# Antibody substitutions against a Gracilimonas response regulator

The target is a response regulator from Gracilimonas, with this sequence: MMSSKPVILYIDDEHINLFLFGRLMDKYFEVLTASSGPEGLRKLDEHPEIKVVITDLRMPKMDGLEFVEKAKSKFNDRPYLILSGFEKSDEVKEAIDEGLVQEYIQKPYSSEVVANRILESIPS

The starting antibody Fv, numbered sequentially along each chain, is: VH: QVQLVQSGAEVKKPGASVKVSCKASGYTSTNYYITWVRQAPGQGLEWMGWIIPEYGITNYAQRLQGRVTMTTDTSTSTAYMELRSLRSDDTAVYYCARPPLRSRASPEERKTPWGQGTLVTVSS VL: DIQMTQSPSSLSASVGDRVTITCRASQSIDNYLNWYQQKPGKAPKLLISADNRRASGVPSRFSGSGSGTDFTLTISSLQPDDFATYYCQQRYSASGTFGQGTKLEIK

Predicted starting complex, target first:
């Protein structure tokens, strides 16, 4: 069987960040993107092959935590990671402790390190 | 205050290349990108592309793809834009600017310094 | 590419007038629109950033409005210093395209 790259979804309201993430990660993954929480939910509905979901934290209207809560209520068989330029808040710490969010990765990031973290998050 | 200083005016023949520099003086931080914009005489602003210095990732305007290269030298805080295979309609003032990566940056981060412009004249 | 269409291309107005300039995107850009002022021989200057937020040091007579596809820059009481060309720019996509500009002449 030919090896194919795992499919992942990245959500960020800044299209430059979507472009950046895709360019940094394309040798490791097939990267799907969404520019909002609602678009991310639609992508999950349309693409059952998504193995890992990565979201920015601070987004207008639906932030990353709200997105993960809604997404996981329907798609609870895959990990959810946060990638953020902000310090981890108490709310995020609680989300990690409760298992809602599997990992929090702070920007800026090494593409190789982040790719390994995403790969390690894929369930066997 | 961050100030962007560009290299001086250039006169080129068709088919030549030009490389314009853009040096940041003062404090340089992460969370910004360098964008290049040109303006032909009597015309509007044309987005050429950008580079994110921290990652070396670029995005170019479709009509310039294949003719433009944007690079940075972090040791000198200098960005470069090279345009190859020059034509007479490449005659323009070329600007660099340093907008924040986040569109909704704080008031302090919403400062967008611009270089003074570099006139490039392409004539036979 | 997202195309940005400005209207009008030019206008003349008197000191004290209320001036409006419009910008239309070829698709929704949410509120990711910048407005710039450019005076002859000078680099552009940011006036309004995403979500219609005034940039640092910009007089309160400048305001932006709109979201989605239709945006307006308003100068509530035109001053002599406001003679310039105005550009909108979308920053929704990774390609930061500009409108063609609106030249404001003061009589």
């Amino acid at each position: 069987m030919m090896s194919s790259k795992p499919v992942i979804l990245y959500i960020d309201d800044e299209h430059i960040n979507l472009f950046l993430f895709g360019r940094l990660m394309d040798k490791y993954f097939e990267v799907l993107t969404a520019s909002s929480g609602p678009e991310g939910l639609r992508k999950l509905d349309e693409h059952p092959e998504i193995k890992v979901v990565i979201t920015d934290l601070r987004m207008p209207k639906m932030d990353g935590l709200e997105f993960v809560e809604k997404a996981k209520s329907k798609f609870n068989d895959r990990p959810y990671l946060i990638l953020s330029g902000f310090e981890k808040s108490d709310e995020v710490k609680e989300a990690i402790d409760e298992g809602l969010v599997q990992e929090y990765i702070q920007k800026p990031y090494s593409s190789e390190v982040v790719a390994n973290r995403i790969l390690e998050s894929i369930p066997s | 205050q961050v100030q962007l200083v560009q290299s001086g005016a250039e006169v080129k023949k068709p088919g030549a290349s030009v490389k314009v520099s853009c040096k940041a003086s003062g404090y340089t931080s992460t969370n910004y990108y360098i964008t290049w914009v040109r303006q032909a005489p009597g015309q509007g602003l044309e987005w050429m592309g950008w580079i994110i210095p921290e990652y070396g990732i670029t995005n170019y305007a479709q009509r310039l793809q294949g003719r433009v290269t944007m690079t940075t030298d972090t040791s000198t805080s200098t960005a470069y834009m090279e345009l190859r295979s020059l034509r007479s309609d490449d005659t323009a003032v070329y600007y660099c600017a340093r907008p924040p990566l986040r569109s909704r940056a704080s008031p302090e981060e919403r400062k967008t310094p611009w270089g003074q412009g570099t006139l490039v004249t392409v004539s036979s | 590419d997202i195309q940005m269409t400005q209207s009008p291309s030019s206008l003349s107005a008197s000191v004290g007038d209320r001036v409006t300039i419009t910008c239309r995107a070829s698709q929704s850009i949410d509120n990711y629109l910048n407005w710039y002022q450019q005076k002859p021989g000078k680099a552009p200057k940011l006036l309004i950033s995403a979500d219609n937020r005034r940039a640092s040091g910009v007089p309160s007579r400048f305001s932006g409005s709109g979201s989605g596809t239709d945006f307006t820059l308003t100068i509530s009481s035109l001053q002599p210093d406001d003679f310039a060309t105005y550009y909108c720019q979308q920053r929704y996509s990774a390609s930061g395209t500009f409108g063609q500009g609106t030249k404001l002449e003061i009589k």

All structures and binding effects here are computed predictions, and none was measured.

## Heavy-chain Y55L/S103R

Heavy-chain Tyr55 rests against target Leu20 and Leu24, while heavy-chain Ser103 hydrogen-bonds to target Glu14. Is predicted binding diminished in the Y55L/S103R mutant?

Yes, greatly, and the starting design remains the reference. No reliable complex emerges. Losing a broad ring or crowding a small polar site could each be responsible.

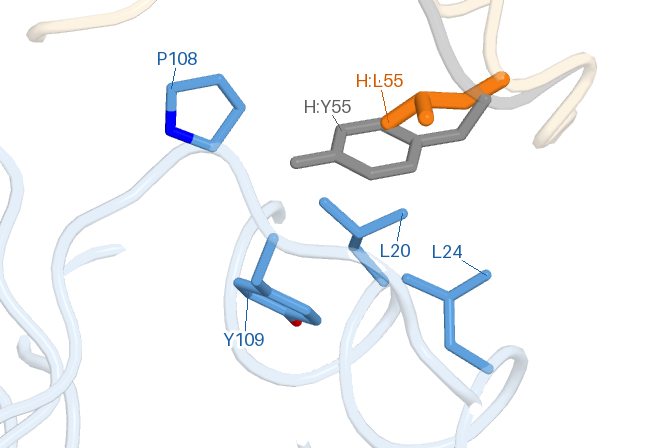
Heavy-chain Y55L overlaid on the earlier pose near target Leu20, Leu24, Pro108 and Tyr109, with the old side chain gray, the new one orange and target residues blue. Here and below, any dashes link polar atoms that lie close in one sampled model; some don't hold up in repeat predictions, and the text doesn't count them.

## Heavy-chain A105G

Heavy-chain Ala105, in CDR-H3, has no lasting contact with the target. Does A105G represent an improvement in predicted binding?

No, a large regression. The mutant cannot be placed with confidence. Contacts do not explain this, though glycine may loosen the loop.

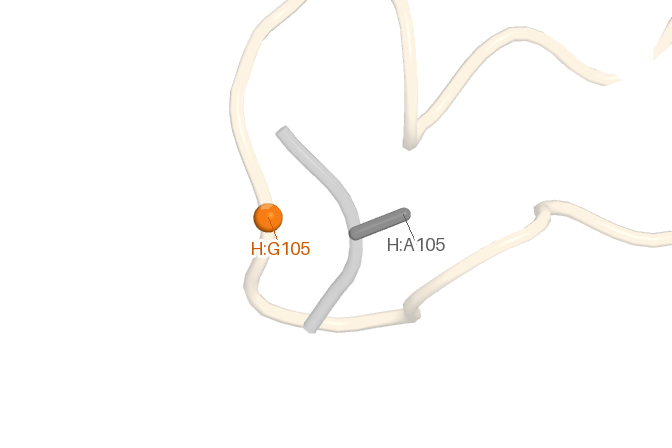
Heavy-chain A105G overlaid on the earlier pose, with no target residue close enough to draw.

## Light-chain Y92G

Light-chain Tyr92, in CDR-L3, leans on target His15 and hydrogen-bonds to it through the backbone. Would the antibody be expected to bind better or worse after Y92G?

Better, and this mutant becomes the reference. The backbone bond survives, and light-chain Tyr32 settles against His15 while giving up a hydrogen bond to target Asp13. Removing the ring at 92 probably makes room for this arrangement.

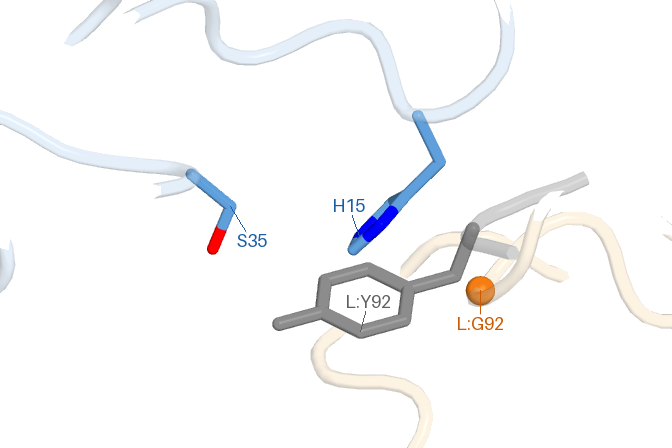
Light-chain Y92G beside target His15 and Ser35.

## Heavy-chain S29D/R102S

Heavy-chain Ser29 has no steady target partner, and heavy-chain Arg102 only grazes target Glu14 and Phe86. Can S29D/R102S out-bind the reference in the model?

No, it roughly ties and is set aside. Asp29 finds no partner, Ser102 just brushes Glu14, and heavy-chain Ser103 loses its side-chain bond to Glu14. Neither old side chain seems essential.

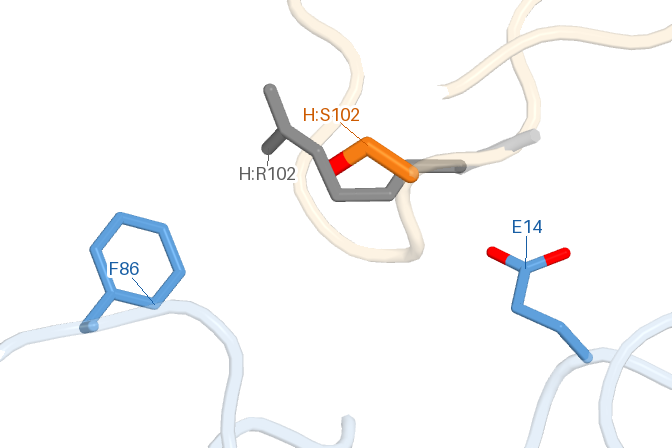
Heavy-chain R102S beside target Glu14 and Phe86.

## Heavy-chain S103R

Heavy-chain Ser103 bonds to target Glu14 through both backbone and side chain. Is computed binding diminished by S103R alone?

Yes, diminished. Yet Arg103 forms a salt bridge with Glu14 and reaches the backbone of target Asp13. These gains may not repay the cost of desolvating and immobilizing a long, charged side chain.

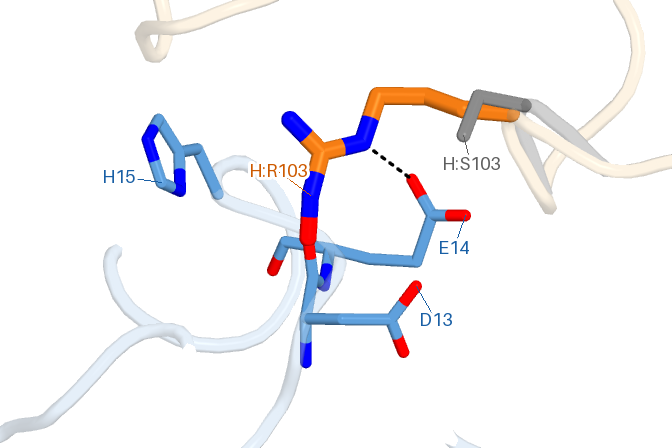
Heavy-chain S103R beside target Asp13, Glu14 and His15.

## Light-chain G92K

Light-chain Gly92 meets target His15 through a backbone hydrogen bond. Does G92K improve predicted binding?

No, it is a regression. Lys92 keeps the bond and lies against His15, but light-chain Tyr32 loses that residue, and heavy-chain Ile52 loses target Ile16. Lysine appears to compete with Tyr32 for space.

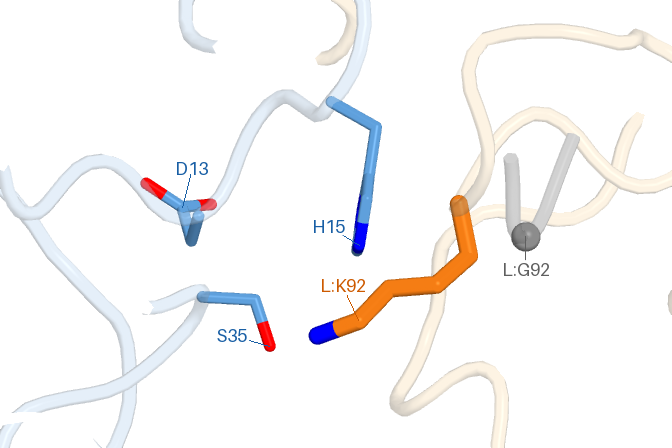
Light-chain G92K beside target Asp13, His15 and Ser35.

## Heavy-chain L101D with light-chain S93G

Heavy-chain Leu101 skims target Glu14, Ile16 and Asn17, and light-chain Ser93 skims target His15. Would modelled binding be better or worse after L101D/S93G?

Much worse, with no dependable docking. Aspartate near Glu14 could be repelled, and consecutive glycines could slacken CDR-L3, but the effects cannot be separated.

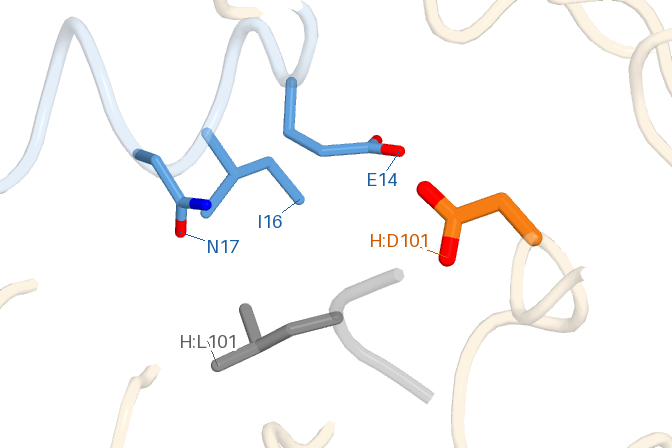
Heavy-chain L101D overlaid on the earlier pose near target Glu14, Ile16 and Asn17.

## Light-chain G92L

Light-chain Gly92 offers only its backbone to target His15. Is the G92L mutant predicted to out-bind the reference?

No, it falls far short, and its position on the target is uncertain. Glycine has now outperformed tyrosine, lysine and leucine, which suggests that bulk is unwelcome here.

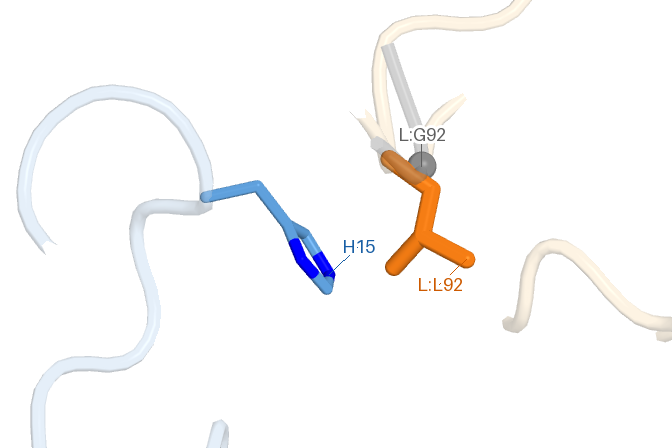
Light-chain G92L overlaid on the earlier pose near target His15.

## Heavy-chain N59P

Heavy-chain Asn59, in CDR-H2, lies against target Phe19. Is binding expected to diminish with N59P?

Yes. Pro59 still touches Phe19, but heavy-chain Trp50 no longer does. Heavy-chain Thr58 and Ser103 lose their backbone bonds to target Arg23 and Glu14, respectively. Proline probably distorts the strand, and new contacts with target Glu14 and Asn17 do not compensate.

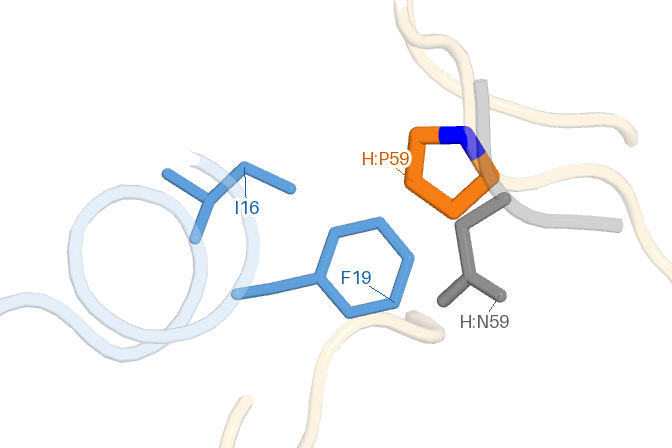
Heavy-chain N59P beside target Ile16 and Phe19.

## Heavy-chain E54F/R102S

Heavy-chain Glu54 sits against target Pro108, while heavy-chain Arg102 lightly touches target Glu14 and Phe86. Does E54F/R102S represent a predicted improvement?

Yes, and both substitutions enter the reference. Phe54 keeps the Pro108 contact, and Ser102 brushes Glu14. Heavy-chain Ser103 moves its hydrogen bond from Glu14 to target Asp13, and heavy-chain Arg104 shifts from target Pro60 to Arg58. An aromatic ring plausibly suits proline better than a carboxylate does, although E54F is never tested alone.

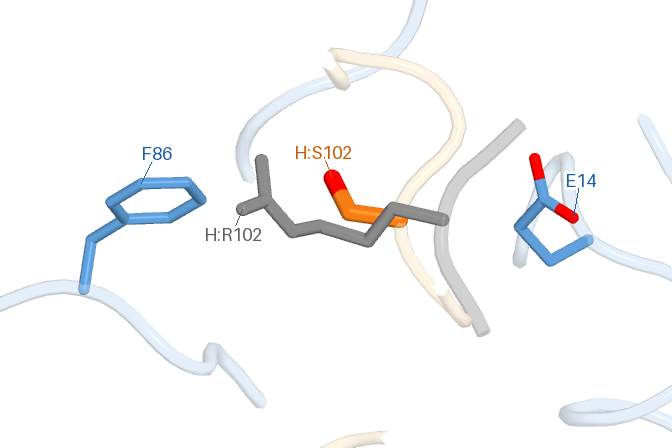
Heavy-chain R102S beside target Glu14 and Phe86.

## Heavy-chain W50Y with light-chain R91H

Heavy-chain Trp50 covers target Ile16 and Phe19, and light-chain Arg91 also presses on Ile16. Should the antibody bind better or worse, by prediction, after W50Y/R91H?

Far worse. Tyr50 keeps both partners, but His91 leaves Ile16 and merely grazes target His15. Heavy-chain Leu101 also loses Ile16. The smaller pair probably encloses this hydrophobic side chain less well.

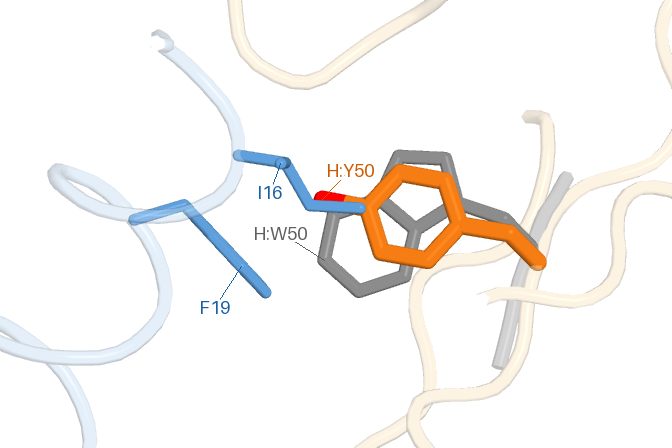
Heavy-chain W50Y beside target Ile16 and Phe19.

## Heavy-chain S103G with light-chain G92E

Heavy-chain Ser103 bonds to target Asp13 and touches Glu14, while light-chain Gly92 bonds to target His15. Can S103G/G92E surpass the reference in computed binding?

No, it falls well short. Gly103 loses the hydrogen bond. Glu92 keeps its backbone bond and rests on His15, which light-chain Tyr32 again loses, as it does with lysine at 92. Either substitution could contribute.

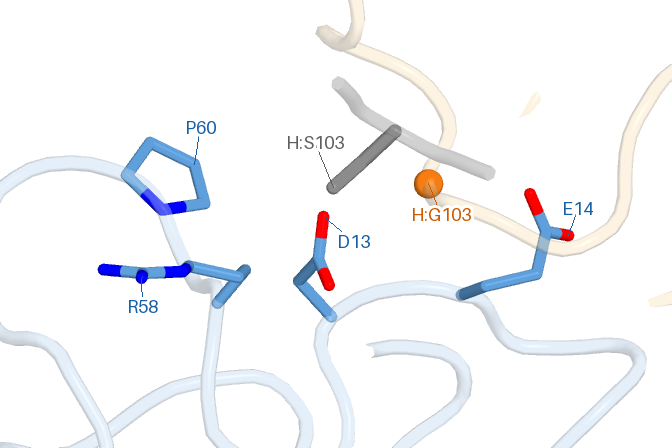
Heavy-chain S103G beside target Asp13, Glu14, Arg58 and Pro60.

## Heavy-chain S29F

Heavy-chain Ser29, in CDR-H1, makes no persistent target contact. Is modelled binding diminished in the S29F mutant?

Yes, although Phe29 makes none either. Heavy-chain Leu101 loses target Ile16, and the hydrogen bond to target Asp13 passes from heavy-chain Ser103 to Ser102. The bulky ring may act indirectly, by shifting neighboring loops.

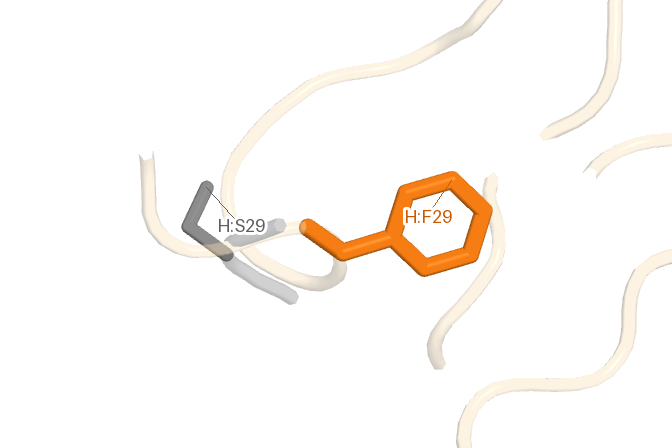
Heavy-chain S29F, with no target residue close enough to draw.

## Heavy-chain Y55W

Heavy-chain Tyr55 touches target Leu20, Leu24 and Pro108 and bonds to the backbone of target Tyr109. Does Y55W bring an improvement in predicted binding?

No, a regression. Trp55 retains these interactions and also nestles against Tyr109, while heavy-chain Ser103 regains a bond to target Glu14. The contacts leave the decline unexplained, though tyrosine may simply fit better.

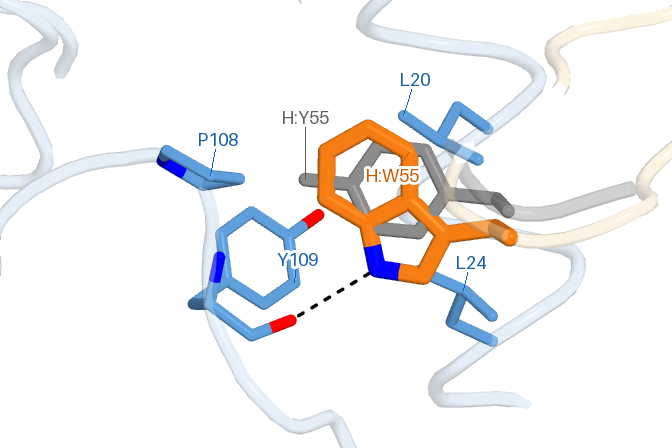
Heavy-chain Y55W beside target Leu20, Leu24, Pro108 and Tyr109.

## Light-chain A94L

Light-chain Ala94 touches target Phe19. Would binding be expected to get better or worse after A94L?

Neither; it should be similar, so alanine stays. Leu94 also reaches target Ile16, and heavy-chain Asn31 meets target Lys107, but heavy-chain Ile57 loses target Phe19, Leu20 and Leu24. The gains and losses seem to cancel.

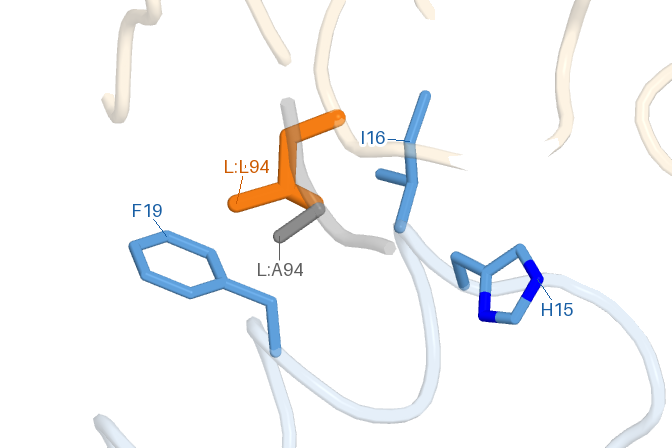
Light-chain A94L beside target His15, Ile16 and Phe19.

## Light-chain N31D

Light-chain Asn31, in CDR-L1, just reaches target Lys61. Can the N31D mutant out-bind the reference in the prediction?

Yes, it can, and it becomes the reference. Asp31 still only grazes Lys61, while heavy-chain Arg104 returns from target Arg58 to Pro60. No salt bridge to Lys61 appears, so longer-range charge attraction is a plausible reason.

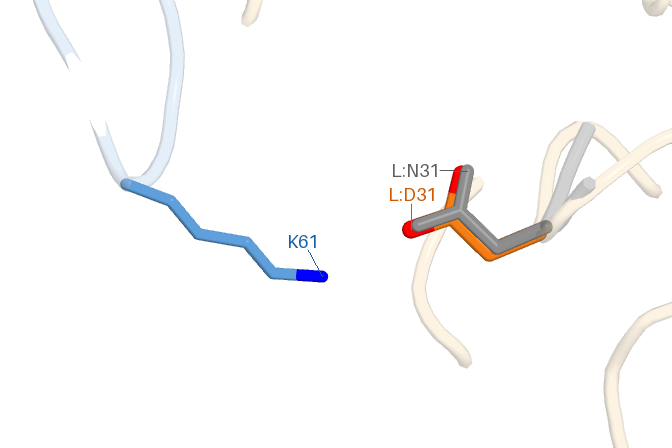
Light-chain N31D beside target Lys61.

## The resulting design

The best design combines heavy-chain E54F/R102S with light-chain N31D/Y92G. It has a confidently modelled interface and is predicted to bind far better than the starting antibody.

Its sequence is: VH: QVQLVQSGAEVKKPGASVKVSCKASGYTSTNYYITWVRQAPGQGLEWMGWIIPFYGITNYAQRLQGRVTMTTDTSTSTAYMELRSLRSDDTAVYYCARPPLSSRASPEERKTPWGQGTLVTVSS VL: DIQMTQSPSSLSASVGDRVTITCRASQSIDDYLNWYQQKPGKAPKLLISADNRRASGVPSRFSGSGSGTDFTLTISSLQPDDFATYYCQQRGSASGTFGQGTKLEIK

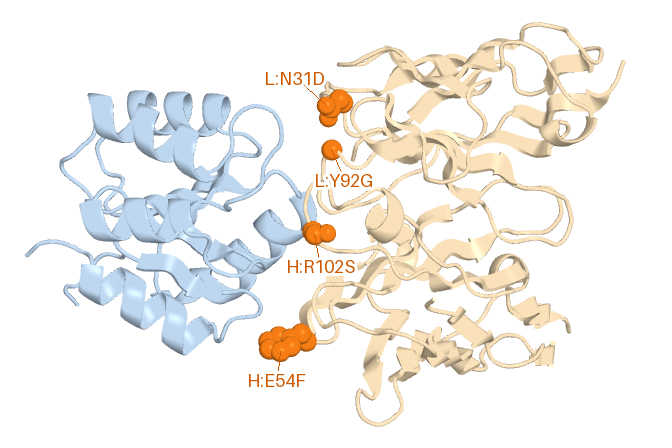
The whole final complex, with the target pale blue, the antibody pale orange and side chains that differ from the start as orange spheres.

## What does this target want from a binder?

The predictions favor hydrophobic cover for the target helix bearing Ile16, Phe19, Leu20 and Leu24. Heavy-chain Tyr33, Trp50, Ile52, Tyr55, Ile57 and Leu101 supply it, helped by light-chain Arg91 and Ala94. Target Pro108 accommodates heavy-chain Phe54, and tyrosine is preferred to tryptophan at the adjacent position 55.

At the polar edge, they favor a small hydrogen-bonding serine at heavy-chain 103 for target Asp13 and a negative charge at light-chain 31 near target Lys61. In the final model, light-chain Arg91 also pairs with target Glu14. Glycine at light-chain 92 appears to leave room for light-chain Tyr32 against target His15.

They disfavor bulk at light-chain 92 and heavy-chain 29, arginine at heavy-chain 103, proline at heavy-chain 59 and glycine at heavy-chain 105. An added contact, even a salt bridge, does not by itself improve predicted binding.